Interviewer: The target is the transcription regulator PadR N-terminal domain-containing protein from Anaerolineaceae.

Target sequence: MTEEFTGRPGRGMGRGHRHHQESGHGRGRGRAGRSGRHSLLAVRLVEPAVLVLVAEEARHGYTLLEELEKLGLKDLHPSKVYRTLRMMEDDLWIVSDWDADETQGPPRRVYRLTEEGKDVLCFWQKRLEENQQVVENILTRLREQPEQ

Starting minibinder: QEDLDDLELAFKYLMREIEEAAKSGPTLEEMLELFEKYADRLEDKFPKSVYKHMFTFLEAAEREIEKLAAQQ

Modelled complex:
Amino acid sequence: MTEEFTGRPGRGMGRGHRHHQESGHGRGRGRAGRSGRHSLLAVRLVEPAVLVLVAEEARHGYTLLEELEKLGLKDLHPSKVYRTLRMMEDDLWIVSDWDADETQGPPRRVYRLTEEGKDVLCFWQKRLEENQQVVENILTRLREQPEQ
Amino acid sequence: QEDLDDLELAFKYLMREIEEAAKSGPTLEEMLELFEKYADRLEDKFPKSVYKHMFTFLEAAEREIEKLAAQQ
């Protein structure tokens, strides 16, 4: 029997068990007000971006941080990316193991995609395509605005 | 270099705090939540040039926390 996997549409697997930006007091952070606004968009895309990156190949966490920035997700904090990876592993979308050949320096994890993660990635693909259309619709109307 | 040395020292201090808290019997999840809270606060003190090292230290700290929980 699968765990309490309650549904795939809308990611209803665990309401409030994670430090989710929707459920917390993330809005209105005084010291990060302006920076926090554009960072919220990047944070919402970390999960699908990680899924894509590990679908391509298994990756170390520090490599994921670098690749996320290359995708254009700027101003990502290591602790927030790390927490997102923890949540994704708790949800069984990814798994990790310690690098087998750890001889020097701090130990490092390698992250891989699970079968559950493949299903979540499919949902994200559809959602991203829908969001892309909404953004394009908005931009089309903005381009039609008369210059005042 | 000096920022990396400071980062390493900060994580050593953080792990010491977690080890002391573990003596009162928190679960693995409670220890990880405490760790995340302190790590968030630490991050603002360091430049982006050490972020990949910081990520590696975060993973290493988790491994030590898992070991502490397993000793219970």
């Amino acid at each position: 029997m699968t765990e309490e996997f309650t549904g795939r549409p809308g990611r209803g697997m665990g309401r409030g068990h994670r430090h989710h930006q929707e459920s917390g007091h993330g809005r209105g952070r005084g010291r990060a007000g302006r920076s926090g606004r554009h960072s919220l968009l990047a944070v919402r895309l970390v999960e699908p971006a990680v899924l894509v990156l590990v679908a391509e190949e298994a990756r170390h966490g520090y490599t994921l941080l670098e690749e996320l920035e290359k995708l254009g997700l700027k101003d990502l904090h290591p602790s927030k990316v790390y927490r997102t990876l923890r949540m994704m592993e708790d949800d069984l979308w990814i798994v990790s193991d310690w690098d087998a050949d750890e001889t020097q320096g701090p130990p490092r994890r390698v992250y891989r995609l699970t079968e559950e993660g493949k299903d979540v990635l499919c949902f994200w693909q559809k959602r991203l395509e829908e969001n892309q259309q909404v953004v394009e619709n908005i931009l089309t109307r903005l381009r039609e605005q008369p210059e005042q | 270099q000096e920022d990396l040395d400071d980062l390493e020292l900060a994580f050593k201090y953080l792990m010491r705090e977690i080890e002391e808290a573990a003596k009162s019997g928190p679960t693995l999840e409670e220890m990880l939540e405490l760790f995340e809270k302190y790590a968030d606060r630490l991050e603002d003190k360091f430049p982006k040039s050490v972020y990949k090292h910081m990520f590696t230290f975060l993973e290493a700290a988790e491994r030590e926390i898992e070991k502490l929980a397993a000793q219970q």

Designer: Every structure and outcome here is a computed prediction, not a measurement.

Interviewer: What happens when the binder has tyrosine in place of Phe35, asparagine in place of Asp40, lysine in place of Met54 and aspartate in place of Glu59?

Designer: The mutant comes out behind in the prediction, with no reliable placement on the target. In the parent, meaning the best design so far, Asp40 bonds to target Ser79 and Arg83, Met54 rests on target Pro78, and Glu59 reaches target Arg109 and Tyr111. Disturbing any of these could be costly.

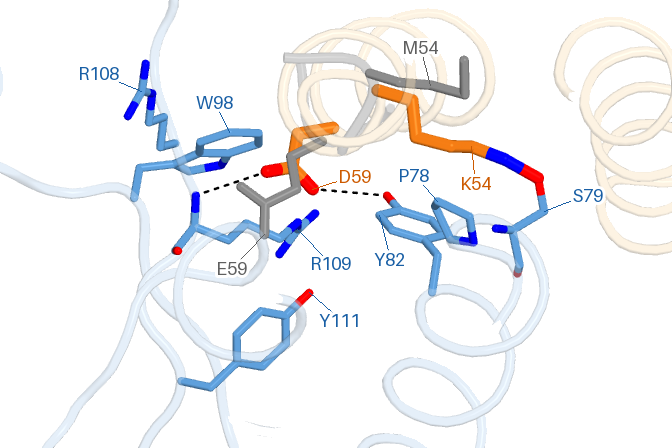
Aspartate in place of Glu59 and lysine in place of Met54, with old side chains gray, new ones orange and target residues, including Pro78, Tyr82 and Arg109, blue. The close-ups each come from a single predicted structure, whose polar contacts are dashed; the discussion ignores those that don't recur across predictions.

Interviewer: What about valine in place of Tyr51 and histidine in place of Phe55, on helix 3?

Designer: The calculation disfavors the pair and leaves its pose uncertain. Both original rings lie against target Pro78, and Phe55 also meets target Val81, Tyr82 and Leu85. Poorer nonpolar coverage may be responsible, but neither replacement is isolated.

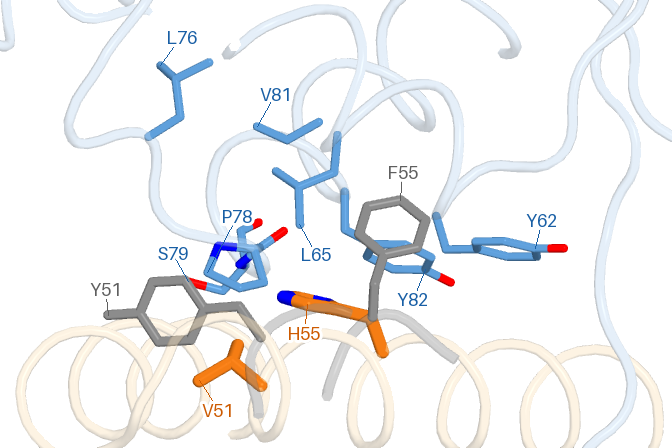
Histidine in place of Phe55 and valine in place of Tyr51, overlaid on the parent's pose near target Pro78, Val81 and Tyr82.

Interviewer: And leucine in place of Glu36, on helix 2?

Designer: That is predicted to stabilize the complex, and the mutant becomes the parent. Both side chains lean on target Arg83, but leucine probably suits the arginine's hydrocarbon stem better. Binder Glu33 now forms a salt bridge with that arginine, and binder Asp40 gains hydrogen bonds to target His77.

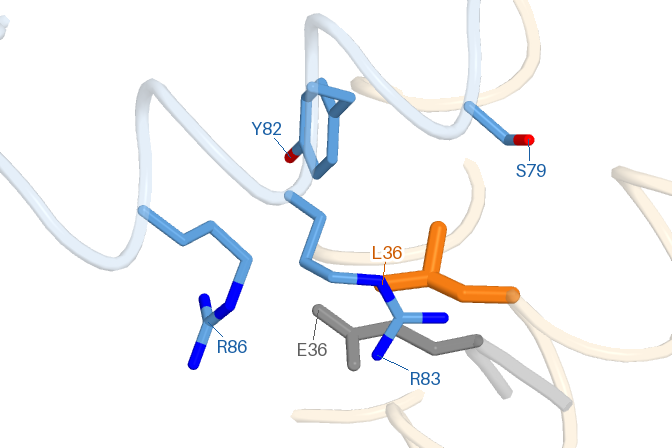
Leucine in place of Glu36, beside target Ser79, Tyr82, Arg83 and Arg86.

Interviewer: How does arginine in place of Glu43 fare, with valine in place of Met54?

Designer: It comes out behind in the prediction. Glu43, on helix 2, hydrogen-bonds to target His77 and Ser79. Arginine finds target His38 but loses Ser79 and brings its positive charge near target Arg34, probably a poor trade. Valine keeps methionine's contact with target Pro78, though it may share the blame.

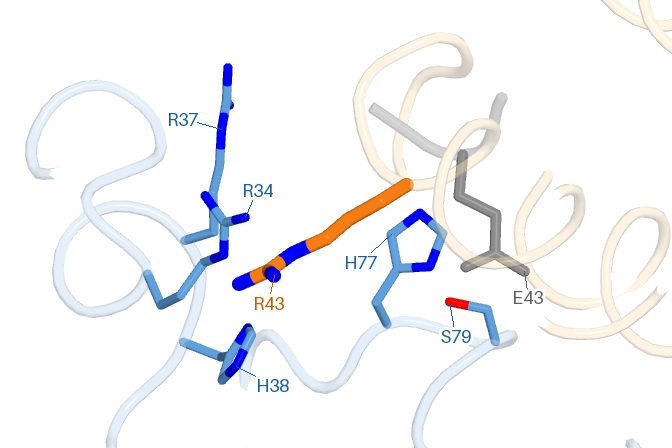
Arginine in place of Glu43, with the parent overlaid on the new pose, near target Arg34, His38, His77 and Ser79.

Interviewer: Suppose helix 3 takes methionine in place of Thr56, aspartate in place of Glu59 and methionine in place of Glu62.

Designer: The calculation strongly favors this mutant, and all three replacements carry forward. Met56 reaches target Tyr62, whereas threonine only grazes target Arg108. Asp59 retains the hydrogen bond to the target's Arg109 backbone and exchanges one with Tyr111 for one with Tyr82. Met62 gives up salt bridges to target Arg86 and Arg109 and lies against Tyr82 and Trp98. Flexible, nonpolar methionines plausibly suit these aromatic surfaces, but the credit belongs to the group.

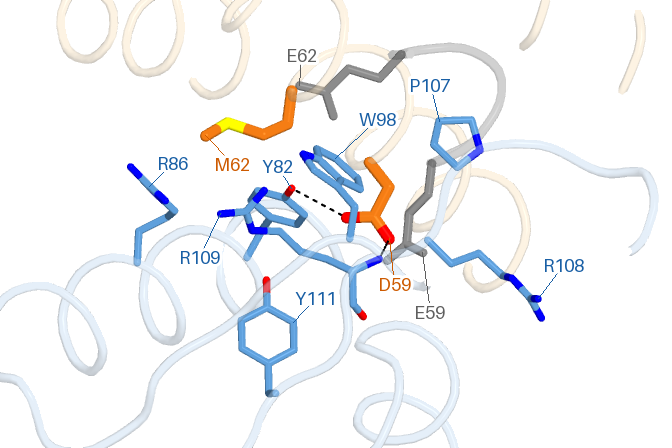
Aspartate in place of Glu59 and methionine in place of Glu62, near target Tyr82, Trp98 and Arg109.

Interviewer: What of aspartate in place of Ile18, glycine in place of Arg41, glutamine in place of Glu43 and lysine in place of Asp44?

Designer: That falls far behind in the prediction, without a dependable pose. It removes two acids that hydrogen-bond to target Ser79 and His77. Binder Ile18 and Arg41 have no lasting target contacts, but a charge at the first or a helix-loosening glycine at the second might harm the fold.

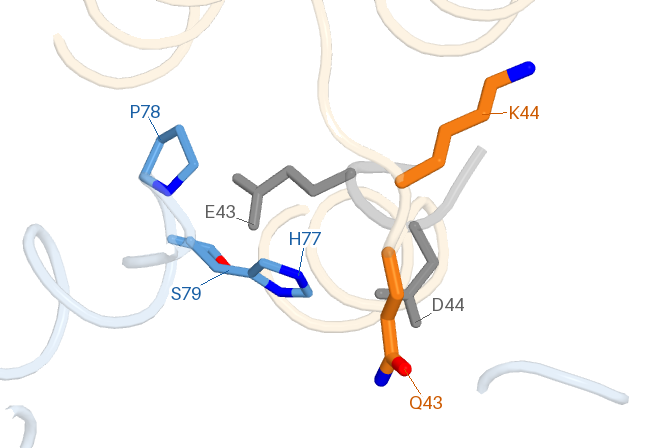
Glutamine in place of Glu43 and lysine in place of Asp44, overlaid on the parent's pose near target His77, Pro78 and Ser79.

Interviewer: And aspartate in place of Glu29 with asparagine in place of Asp44, both on helix 2?

Designer: The prediction is about level, so the parent stays. Asp29 only brushes target Arg86. Asn44 preserves the hydrogen bond to target His77, suggesting that this contact needs no negative charge.

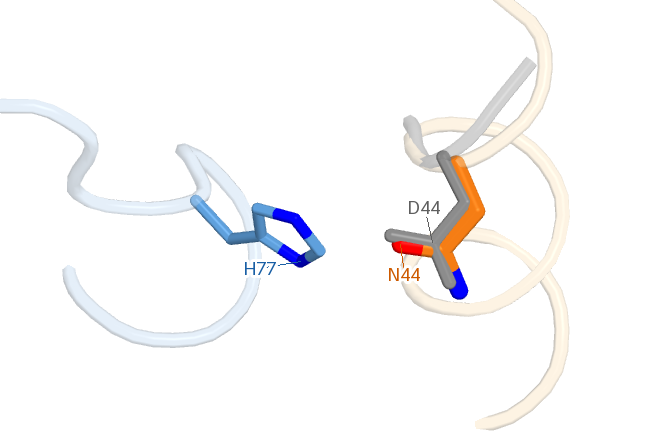
Asparagine in place of Asp44, beside target His77.

Interviewer: What about glycine in place of Asp44 and serine in place of Asp59?

Designer: They are predicted to destabilize the complex greatly, and no trustworthy pose emerges. Glycine has no side chain to offer target His77, and serine may be too short to span target Tyr82 and the Arg109 backbone as aspartate does. Either loss could matter.

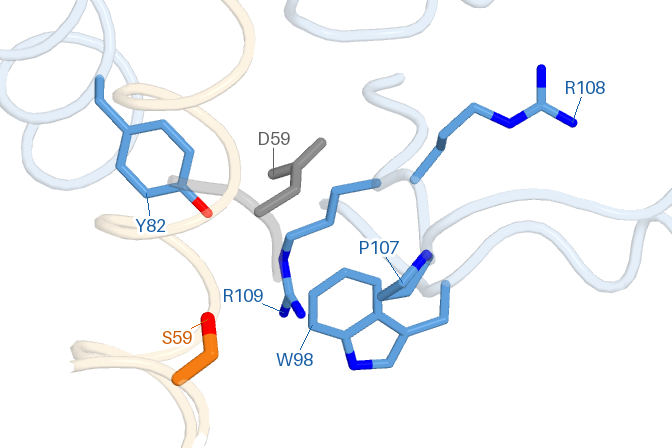
Serine in place of Asp59, overlaid on the parent's pose near target Tyr82, Trp98 and Arg109.

Interviewer: Take alanine in place of Arg16, methionine in place of Leu58 and lysine in place of Arg63.

Designer: The calculation sees little difference, and none is kept. Position 16, on helix 1, lies outside the interface. Methionine covers target Pro78, Ser79 and Tyr82 as leucine does, while lysine matches arginine against target Trp98 and Pro107.

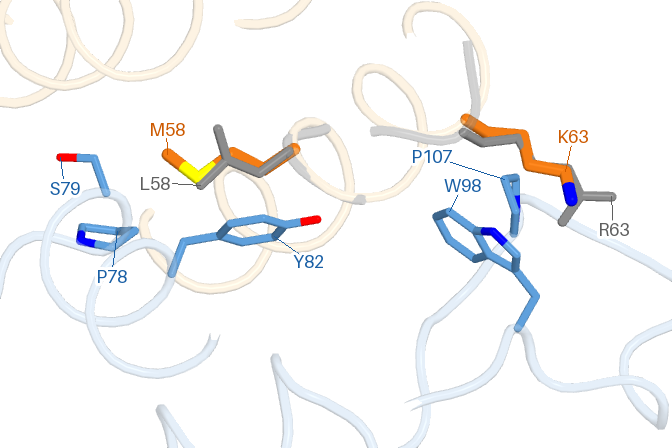
Methionine in place of Leu58 and lysine in place of Arg63, near target Pro78, Tyr82, Trp98 and Pro107.

Interviewer: How about methionine in place of Lys37, glycine in place of Met62 and histidine in place of Arg63?

Designer: This mutant is disfavored by the calculation. Glycine gives up nearly all of Met62's packing against target Tyr82 and Trp98, and binder Asp59 loses its bond to that tyrosine. Those losses seem to outweigh a new hydrogen bond from His63 to target Trp98. Position 37 has little contact to lose.

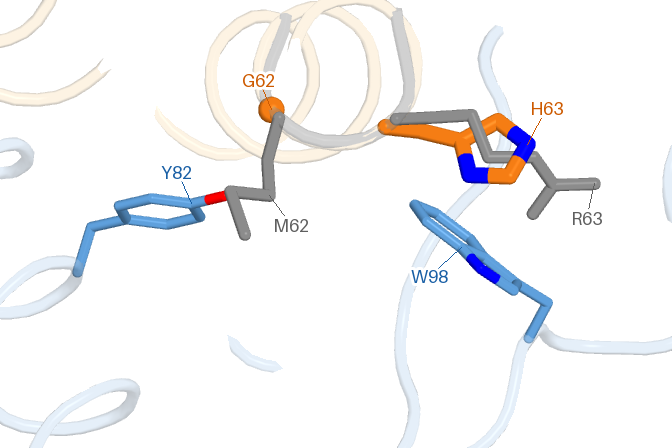
Histidine in place of Arg63 and glycine in place of Met62, with the parent overlaid on the new pose, beside target Tyr82 and Trp98.

Interviewer: What does methionine in place of Leu58 do alongside threonine in place of Ala60?

Designer: The pair comes out ahead in the prediction and is carried forward. Threonine settles against Pro107 in a target loop that alanine scarcely reaches. Met58 keeps leucine's partners, and binder Glu43 gains a bond to target His77. Both also occur in the earlier, level Met58 mutant, which points toward threonine without proving it.

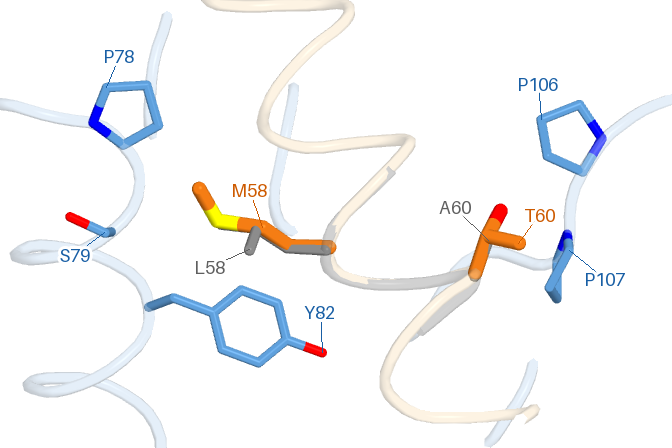
Methionine in place of Leu58 and threonine in place of Ala60, near target Pro78, Tyr82 and Pro107.

Interviewer: And lysine in place of Arg63 by itself?

Designer: The predicted outcome is essentially unchanged, so arginine stays. Both rest against target Trp98 and Pro107, suggesting that either long, basic side chain serves.

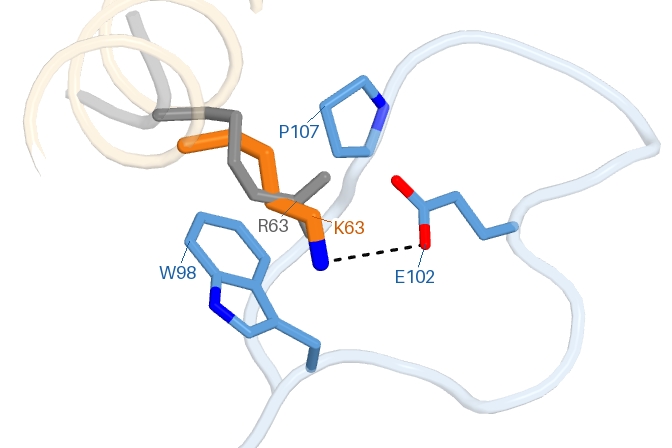
Lysine in place of Arg63, near target Trp98, Glu102 and Pro107.

Interviewer: What if lysine in place of Arg63 comes with threonine in place of Lys52 and glutamate in place of Lys67?

Designer: That combination on helix 3 is predicted to destabilize the complex. Threonine still touches target Tyr62 but loses Lys52's salt bridge to target Glu66, a plausible cost. Lys63 is neutral alone, while position 67 has no persistent target contact but could act indirectly.

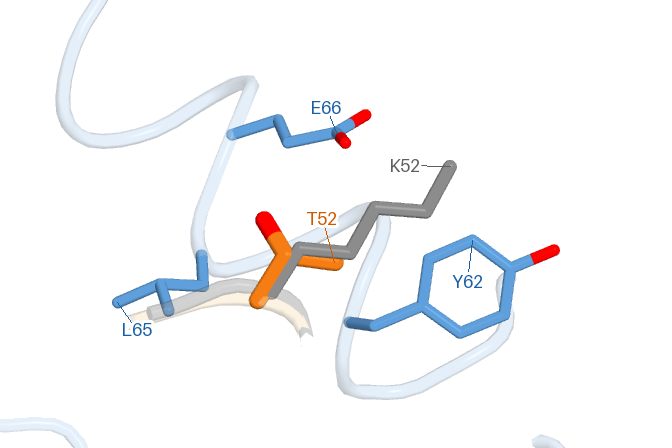
Threonine in place of Lys52, beside target Tyr62, Leu65 and Glu66.

Interviewer: Consider methionine in place of Leu32, aspartate in place of Glu33, proline in place of Lys48 and glycine in place of Phe55.

Designer: The calculation favors this mutant, which becomes the parent. Met32 keeps leucine's contact with target Arg86, and Asp33 adds a backbone hydrogen bond to the salt bridge with target Arg83. Pro48 trades lysine's salt bridge with target Asp75 for packing, and binder Tyr51 now bonds to that aspartate's backbone.

Glycine, however, sheds Phe55's broad nonpolar contact, and binder Lys52 loses its salt bridge, so neither is indispensable. Perhaps the start of helix 3 settles differently without the ring, but the contacts explain the gain only partly.

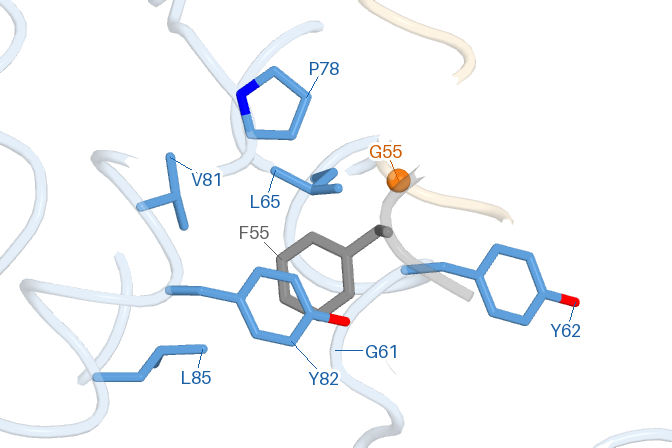
Glycine in place of Phe55, near target Tyr62, Leu65, Pro78 and Tyr82.

Interviewer: What about arginine in place of Lys12, aspartate in place of Glu29 and aspartate in place of Lys37?

Designer: It roughly ties in the prediction, and the parent stands. Asp29 and Asp37 turn glancing contacts into salt bridges with target Arg86 and Arg83, respectively, while position 12 stays off the interface. Competition from water may leave such bridges worth little.

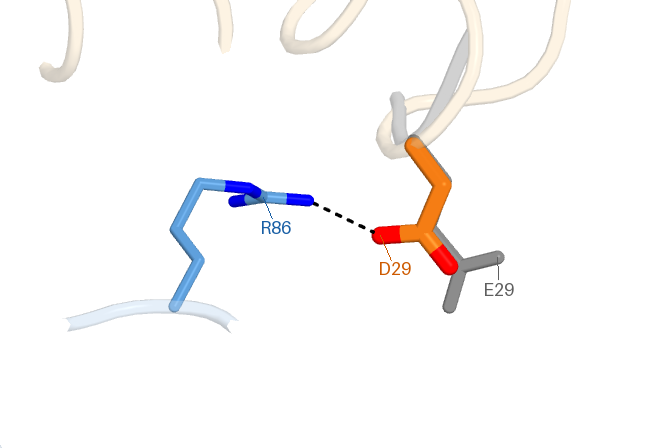
Aspartate in place of Glu29, beside target Arg86.

Interviewer: And aspartate in place of Lys37, asparagine in place of Asp44 and leucine in place of Phe57?

Designer: The prediction puts that behind the parent. Asp37 pairs with target Arg83 and Asn44 bonds to target His77, but backbone hydrogen bonds vanish between binder Asp40 and target Ser79, and between binder Tyr51 and target Asp75. The first two replacements also appear in level mutants, so Leu57 may be altering the binder's own packing, although it makes no regular target contact.

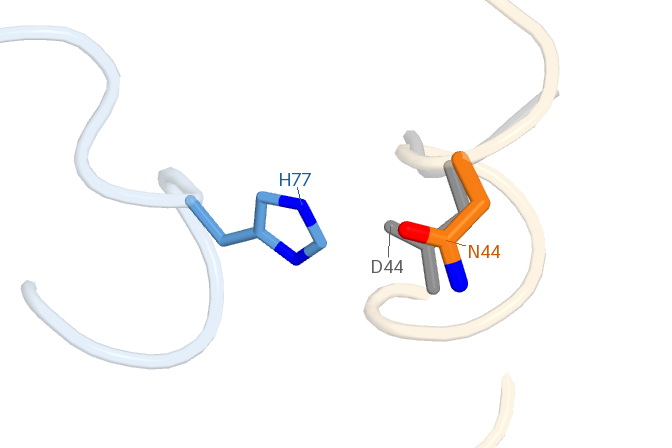
Asparagine in place of Asp44, with the parent overlaid on the new pose, beside target His77.

Interviewer: What does glutamate in place of Arg41 do?

Designer: The calculation is about indifferent, and arginine remains. Neither side chain engages the target from this spot on helix 2, which probably explains why reversing the charge matters so little.

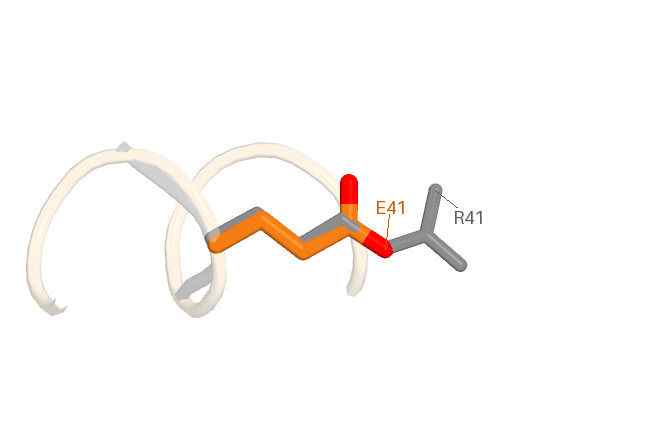
Glutamate in place of Arg41, with no target residue near enough to draw.

Interviewer: Which design is best overall?

Designer: The one carrying Met32, Asp33, Leu36, Pro48, Gly55, Met56, Met58, Asp59, Thr60 and Met62. It comes out far ahead of the start in the prediction, with a confidently modelled interface.

Its sequence: QEDLDDLELAFKYLMREIEEAAKSGPTLEEMMDLFLKYADRLEDKFPPSVYKHMGMFMDTAMREIEKLAAQQ

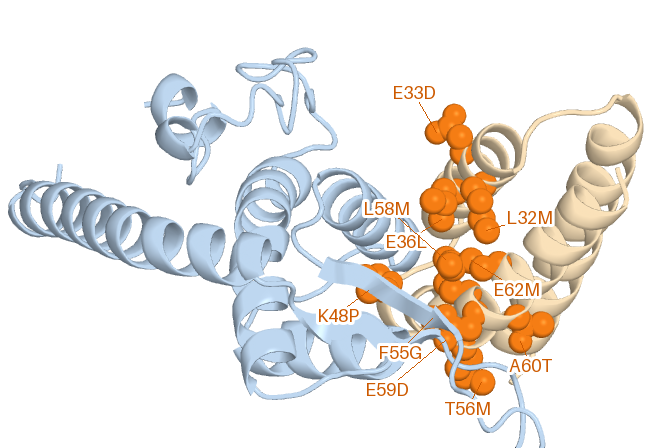
The whole final complex, with the target pale blue, the binder pale orange and side chains that differ from the start as orange spheres.

Interviewer: So what does this target want from a binder?

Designer: On helix 2, the predictions favor nonpolar side chains at 32 and 36 against target Arg86 and Arg83. They also favor acids at 33, 40 and 43, which between them bond to target Arg83, His77, Ser79 and Lys80.

On helix 3, they favor Pro48 and Tyr51 by target Asp75, and methionines at 54, 58 and 62 across target Pro78, Tyr82 and Trp98. Binder Asp59 links target Tyr82 to the Arg109 backbone, a long basic residue at 63 covers target Trp98 and Pro107, and binder Glu66 pairs with target Arg109.

The calculation disfavors mutants that put positive charge at binder positions 43, 44 or 54, shrink Tyr51, or cut 59 to serine or 62 to glycine, though each of those replacements comes with others. Extra salt bridges alone bring no predicted gain, and the favored designs combine nonpolar packing with well-placed hydrogen bonds.